# A nanobody against the Phe32 corner of ribosome-binding factor A

Some protein surfaces offer a binder grease and charge in the same small space. This one, on ribosome-binding factor A from Oscillospiraceae, has an exposed aromatic ring beside acidic residues, with a helix of small polar and greasy side chains close by. A binder has to cover the ring without leaving charges unanswered. Ribosome-binding factor A is best known for helping the small ribosomal subunit mature.

The binder is a nanobody. The structures are models, and the effect of each substitution was computed from interface scores, not measured at the bench. Whether any of these designs binds is unknown.

Target sequence: MASTKIERLNEDIKRELISIVSQMKDPRLDCFLTIMRVETAPDLTNAKVHISVLEGDQACEDAIKALKKGQGFIRGELSKRLHIKRSPEFTFVKDEGAAYAQKINEILRNINKNDN

Starting nanobody: QVQLQESGGGLVQPGGSLRLSCAASGLTLSDASTGWFRQAPGKEREFVAMIYFSGGRIDYADSVKGRFTISRDNGKNTVYLQMDSLKPEDTAVYYCAARYISPRPGGRPYIEHSWGQGTQVTVSS

Residues are numbered sequentially along each chain, not by an antibody scheme. In the starting model, the nanobody's Met50, Ala97, His113 and Trp115 surround the target's Phe32. Ser33, Ser54, Arg57 and Arg99 gather at the target's Asp30, and the long CDR3 loop runs on to the target's helix around Ser22. Each trial is compared with the baseline, the best design so far, and its substitutions are kept only if computed binding goes up.

## Trial 1: F53L, R99K, I111K

Phe53 in CDR2 grazes the target's Asp30. In CDR3, Arg99 forms a salt bridge with Asp30 and hydrogen bonds to the backbone of Leu29 and Cys31, while Ile111 packs against Val21 and Ser22. With all three replaced, computed binding goes down sharply, and the model finds no reliable docking. Lysine keeps Arg99's charge but has fewer groups for hydrogen bonding, and a charge at 111 suits greasy Val21 poorly. Either could contribute; the trial cannot separate them.

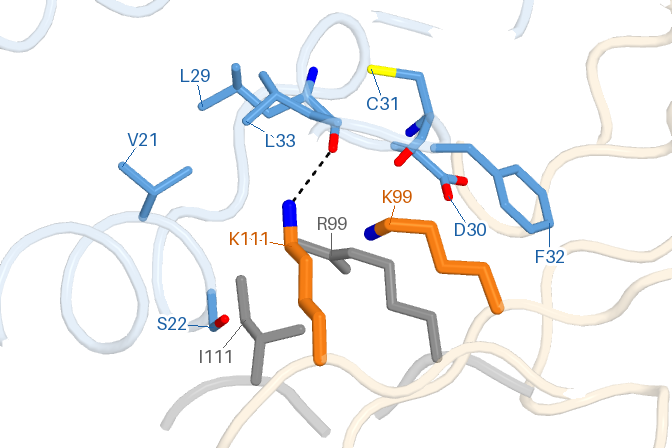
R99K and I111K near the target's Val21, Ser22, Asp30 and Phe32, with old side chains in gray, new ones in orange and target residues in blue. Dashes in these pictures mark polar contacts in a single prediction; the discussion ignores those that don't recur across predictions.

## Trial 2: H113T

His113, in CDR3, lies against the target's Phe32. Substituting threonine takes computed binding far down, and the docked arrangement is no longer predicted with confidence. Threonine has no aromatic ring to set against Phe32, which probably matters here.

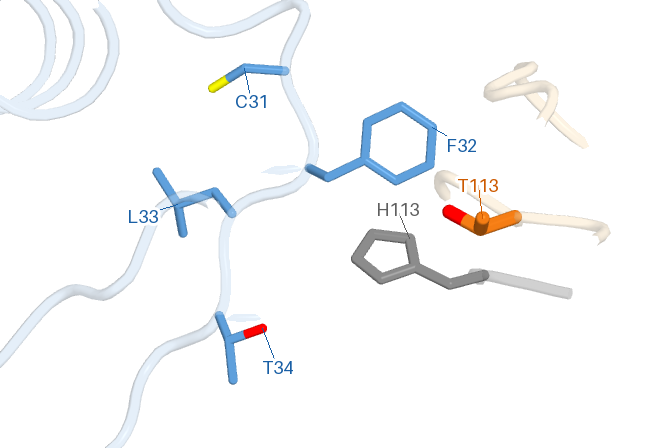
H113T beside the target's Cys31, Phe32, Leu33 and Thr34.

## Trial 3: S33M, I101L, H113P

Ser33 in CDR1 hydrogen bonds to the target's Asp30, Ile101 brushes Ser22, and His113 covers Phe32. Together, the three substitutions send computed binding down by a wide margin, with no dependable pose. Methionine cannot replace the serine's hydrogen bond, and proline, like threonine before it, lacks histidine's ring. How much each contributes stays open.

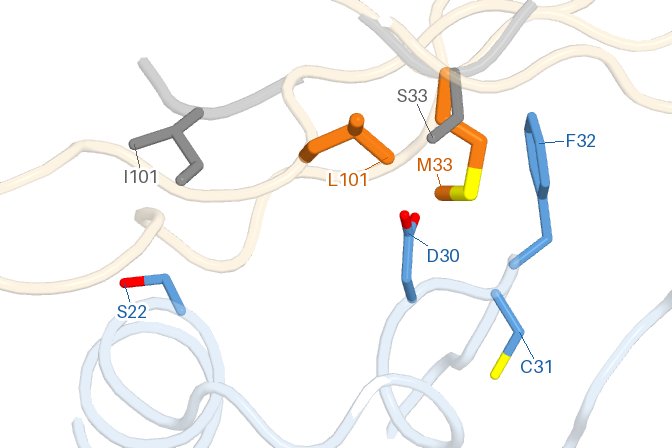
S33M and I101L, laid onto the baseline's pose, near the target's Ser22, Asp30, Cys31 and Phe32.

## Trial 4: S33D

Here Ser33, the hydrogen-bonding partner of the target's Asp30, changes alone. Computed binding again goes down steeply, and the model loses its grip on the complex. Aspartate sets a negative charge facing another one, so repulsion is the likely reason.

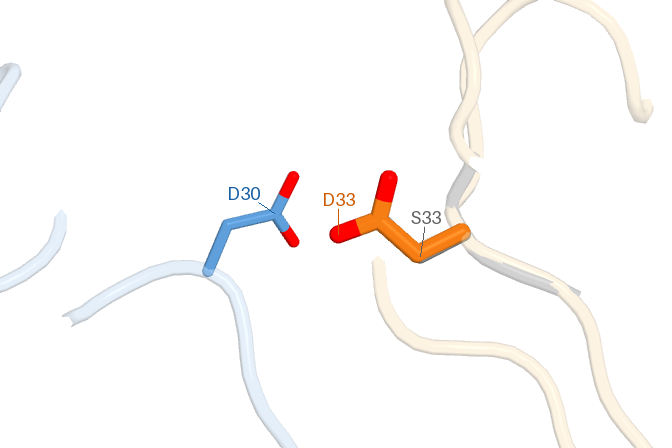
S33D, laid onto the baseline's pose, facing the target's Asp30.

## Trial 5: S33R, A97I, Y110L

Ser33 bonds to Asp30, Ala97 packs on Phe32, and Tyr110 skims Ile18, Ser19 and Ser22 of the target. The triple substitution is predicted to bind much more weakly, without a settled pose. Arginine's charge should suit Asp30, so charge alone does not explain the drop. Extra bulk at 33 and 97 may be the trouble, though no single change can be blamed.

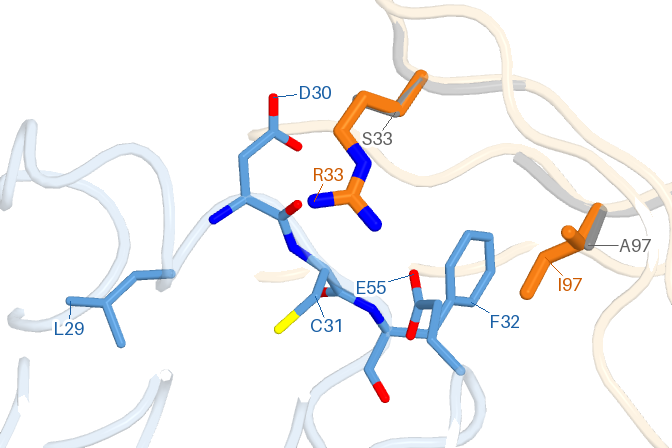
S33R and A97I, laid onto the baseline's pose, near the target's Leu29, Asp30, Cys31, Phe32 and Glu55.

## Trial 6: Y52V

Tyr52, in CDR2, packs against the target's Asp30 and Glu55 and hydrogen bonds to Glu55. Valine in its place brings a large fall in computed binding, and the docking becomes uncertain. Valine is smaller and has no hydroxyl, so it can supply neither the same cover nor the hydrogen bond.

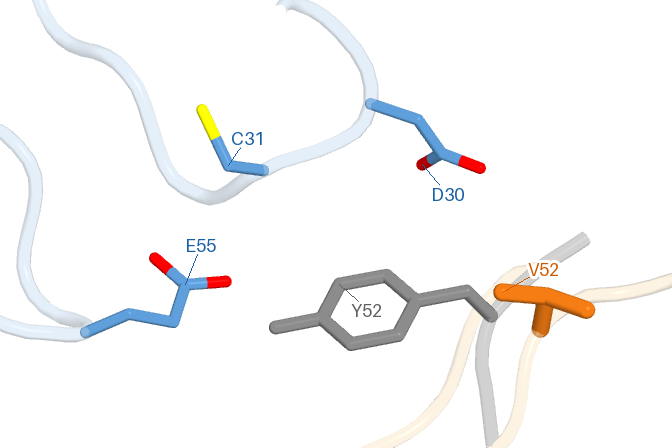
Y52V, laid onto the baseline's pose, near the target's Asp30, Cys31 and Glu55.

## Trial 7: F53W, S54I, I101R

Phe53 grazes the target's Asp30, Ser54 packs on it and hydrogen bonds to it through both side chain and backbone, and Ile101 brushes Ser22. Computed binding hardly moves, so the baseline stays. Trp53 still only grazes Asp30. Ile54 keeps the backbone hydrogen bond and adds packing on Pro27, while Arg101 ends up near Lys25, a like charge. Arg57 also loses its hydrogen bond to Asp30's backbone. Gains and losses seem to offset each other.

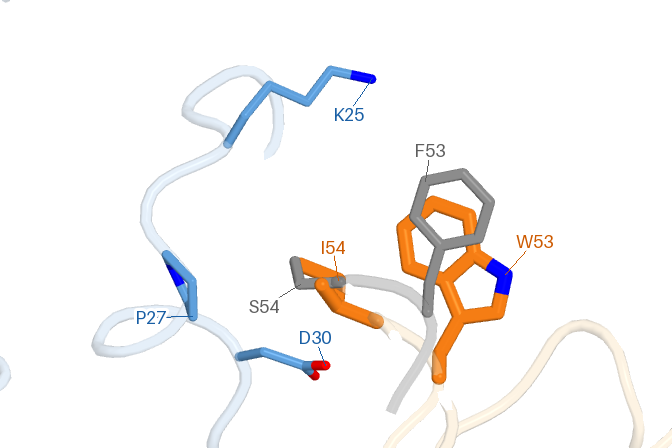
S54I and F53W near the target's Lys25, Pro27 and Asp30.

## Trial 8: R104V, R108D, P109F

Arg104 has no lasting contact with the target. Arg108 forms a salt bridge with Glu16 and packs on Arg81 despite the like charge, and Pro109 makes a backbone hydrogen bond to Ser19. Computed binding drops heavily for the trio, and no trustworthy pose emerges. Asp108 would put a negative charge near Glu16, a plausible cause, but the other two changes may share in it.

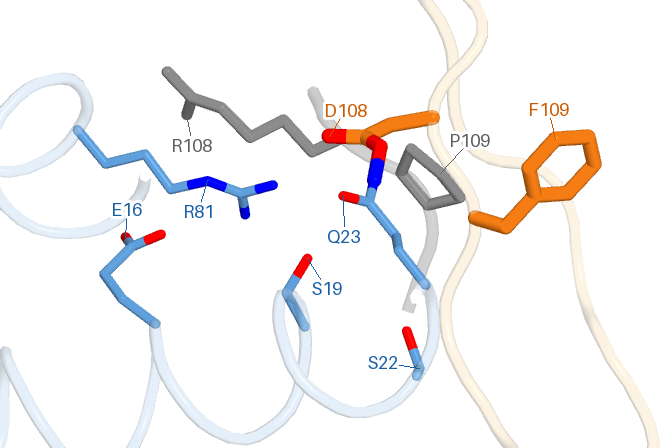
R108D and P109F near the target's Glu16, Ser19, Ser22, Gln23 and Arg81.

## Trial 9: A97F, R104K, Y110F

Ala97 sits against the target's Phe32, Arg104 has no steady partner, and Tyr110 lightly touches Ile18, Ser19 and Ser22. This combination is computed to be far weaker than the baseline, and its docking is unresolved. Phenylalanine is much larger than alanine, so crowding at 97 is possible, as with isoleucine earlier, but the change is not isolated.

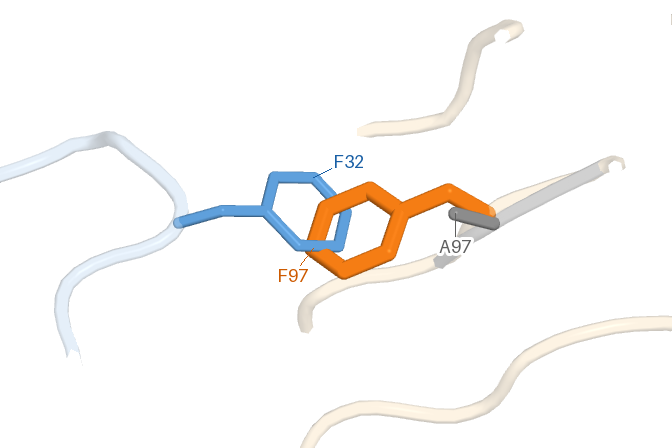
A97F, laid onto the baseline's pose, beside the target's Phe32.

## Trial 10: F53R, R57L, I101F

Phe53 grazes the target's Asp30, Arg57 hydrogen bonds to that residue's backbone, and Ile101 brushes Ser22. A steep decline in computed binding follows, with no convincing pose. Leucine at 57 gives up both the positive charge and the hydrogen bond, which may hurt, but three changes came together.

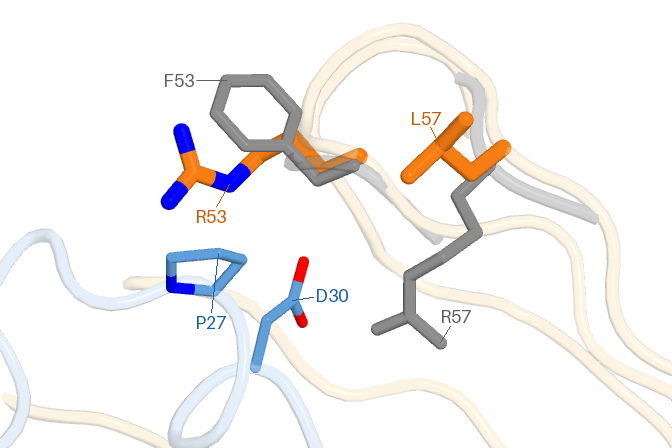
F53R and R57L, laid onto the baseline's pose, near the target's Pro27 and Asp30.

## Trial 11: Y52E

Tyr52 returns alone, with its packing on the target's Asp30 and Glu55 and its hydrogen bond to Glu55. Glutamate sends computed binding far down, and the pose dissolves. A negative charge between two acidic residues should be repelled, and the aromatic ring is gone as well.

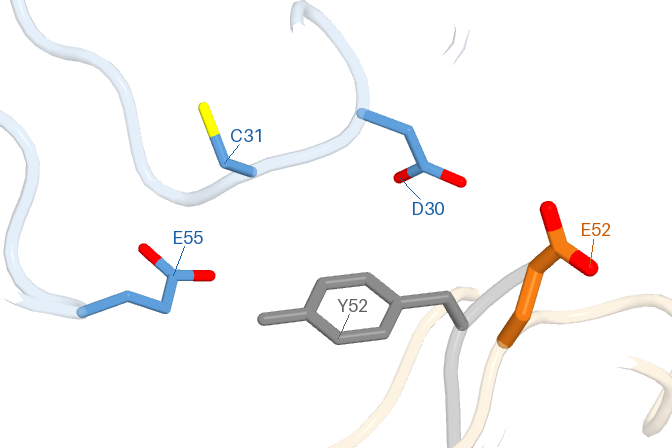
Y52E, laid onto the baseline's pose, near the target's Asp30, Cys31 and Glu55.

## Trial 12: R57S

Arg57 hydrogen bonds to the backbone of the target's Asp30. With serine there instead, computed binding goes down greatly and the model cannot place the nanobody. The lost hydrogen bond is not enough to explain this, since trial 7 lost it at little cost. Losing a long, positively charged side chain near Asp30 may matter more.

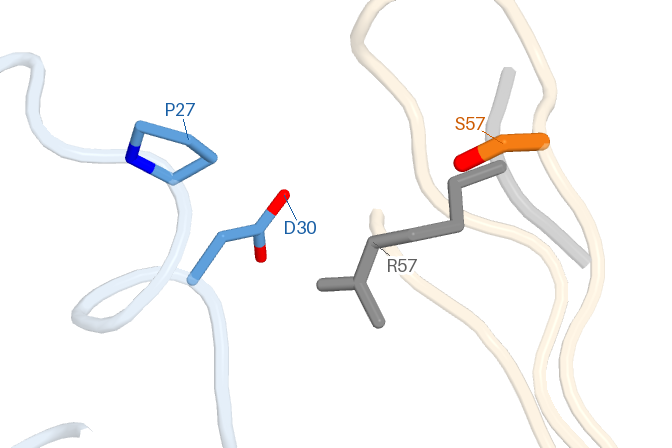
R57S, laid onto the baseline's pose, near the target's Pro27 and Asp30.

## Trial 13: I111N

Ile111 packs on the target's Val21 and Ser22. Asparagine raises computed binding, so Asn111 joins the baseline. It hydrogen bonds to Ser22 through both side chain and backbone and packs on it, though the contact with Val21 goes. Pro109 now packs on Gln23. A polar side chain suits the serine, which probably makes up for the lost greasy contact.

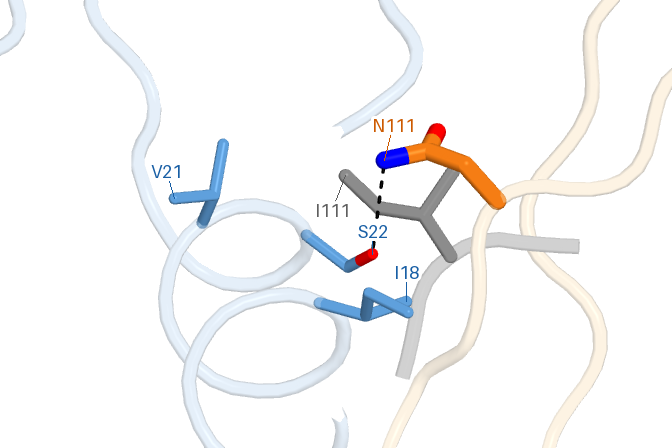
I111N near the target's Ile18, Val21 and Ser22.

## Trial 14: P103R, R104Y, N111I

Pro103 and Arg104, in CDR3, have no steady contact with the target, while Asn111 hydrogen bonds to Ser22. Computed binding goes up again with the three substitutions, and all three are carried forward. Ile111 is back on Val21 and Ser22, Ile101 now packs on Ser22, and Tyr104 just reaches Arg15. Arg103 touches nothing steadily. Since asparagine had outdone isoleucine at 111, the changes at 103 and 104 probably matter, but the contacts do not show how.

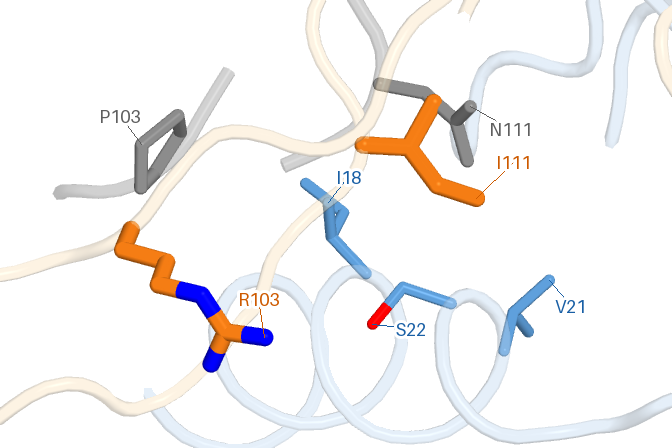
N111I and P103R near the target's Ile18, Val21 and Ser22.

## Trial 15: R108Y

Arg108 forms a salt bridge with the target's Glu16 but lies close to the like-charged Arg81. Tyrosine leaves computed binding about level, and the baseline stands. Tyr108 packs on Arg81 instead. Losing the salt bridge may be balanced by easing the like-charge contact.

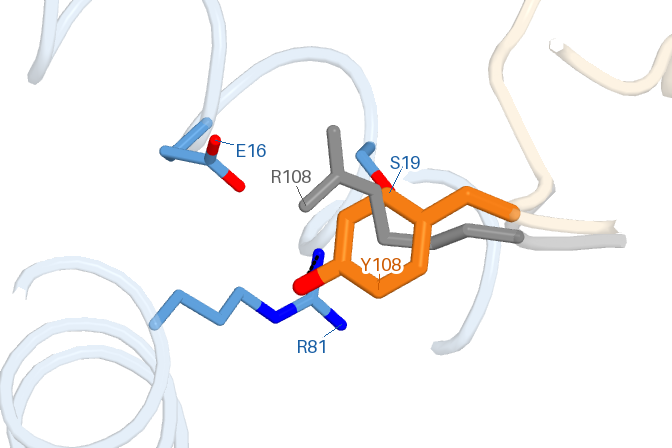
R108Y near the target's Glu16, Ser19 and Arg81.

## Trial 16: Y104R

Tyr104 barely reaches the target's Arg15. Restoring the original arginine makes no real difference to computed binding, so the tyrosine stays. Arg104 has no steady contact. This variant differs from the starting design only by P103R, which suggests that Arg103 accounts for most of the gain from the loop changes. The contacts give no reason for it.

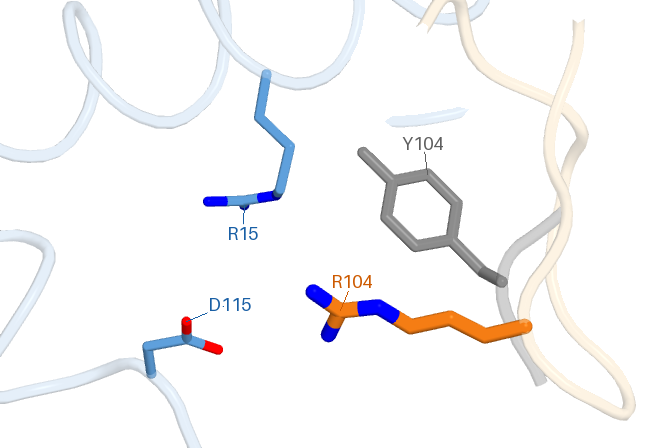
Y104R near the target's Arg15 and Asp115.

## Trial 17: M50L, R57Y, A98T

Met50 packs on the target's Phe32, Arg57 now only skims Pro27 and Asp30, and Ala98 lightly touches Phe32. The three substitutions cost a great deal of computed binding, and no firm docking is left. Tyrosine at 57 lacks arginine's positive charge, as serine and leucine did, but the changes at 50 and 98 may also count.

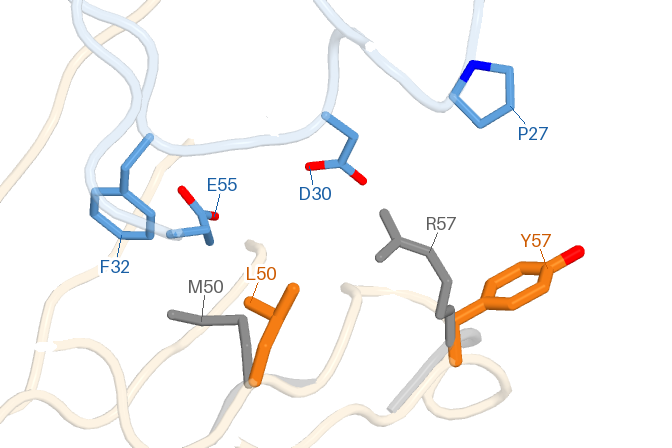
R57Y and M50L, laid onto the baseline's pose, near the target's Pro27, Asp30, Phe32 and Glu55.

## Trial 18: I111M

Ile111 packs on the target's Val21 and Ser22. Methionine brings computed binding far below the baseline. Met111 still packs on Ser22 but no longer on Val21, and Ile101 loses its own packing on Ser22. Methionine is greasy too, so its longer, more flexible shape probably fits less well.

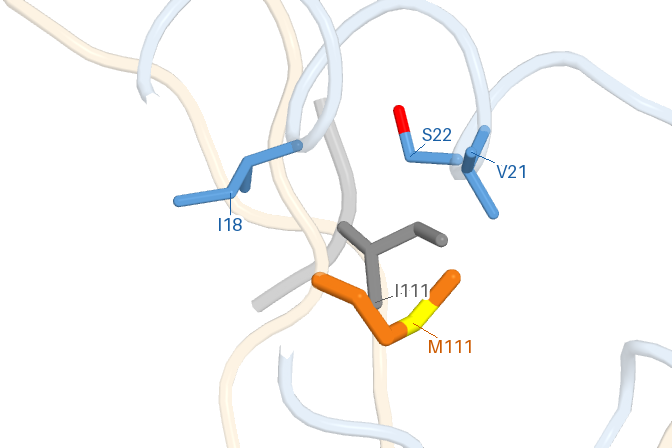
I111M near the target's Ile18, Val21 and Ser22.

## The final design

The overall best is the design from trial 14. It differs from the start by P103R and R104Y, with Ile111 as it was originally, and its computed binding is far better than the start's.

Final nanobody: QVQLQESGGGLVQPGGSLRLSCAASGLTLSDASTGWFRQAPGKEREFVAMIYFSGGRIDYADSVKGRFTISRDNGKNTVYLQMDSLKPEDTAVYYCAARYISRYPGGRPYIEHSWGQGTQVTVSS

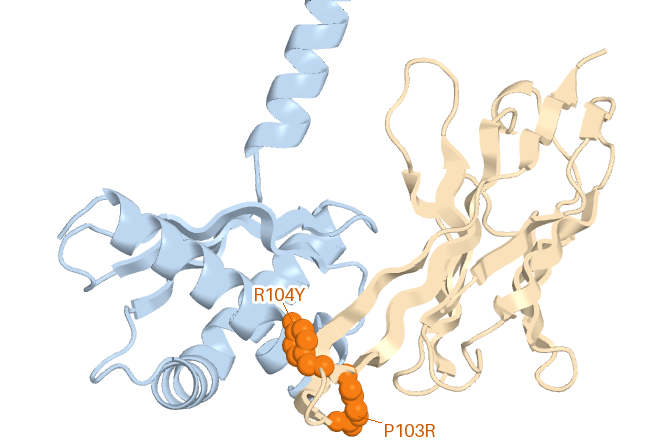
The whole final complex, with the target in pale blue, the nanobody in pale orange and the side chains that differ from the start as orange spheres.

## What this target wants from a binder

Around the target's Phe32, the predictions favor an aromatic side chain at 113, where histidine serves and threonine fails alone. They also favor keeping alanine at 97, though larger residues were tried there only in company.

Beside Asp30 and Glu55, they favor a small polar residue at 33, tyrosine at 52 and arginine at 57. Added negative charge is the clearest thing to avoid: S33D and Y52E each fail alone. Arg99 has the richest contacts with Asp30 and its neighbors, but its one substitution came with others, so its importance is only likely.

Along the helix, position 111 wants a side chain that fits Val21 and Ser22, such as isoleucine, or one that bonds to Ser22, such as asparagine; methionine does neither as well. Position 108 accepts arginine or tyrosine, while aspartate is doubtful near Glu16. Arginine at 103 is favored without a visible contact to explain it, a reminder that a loop residue can matter without touching the target.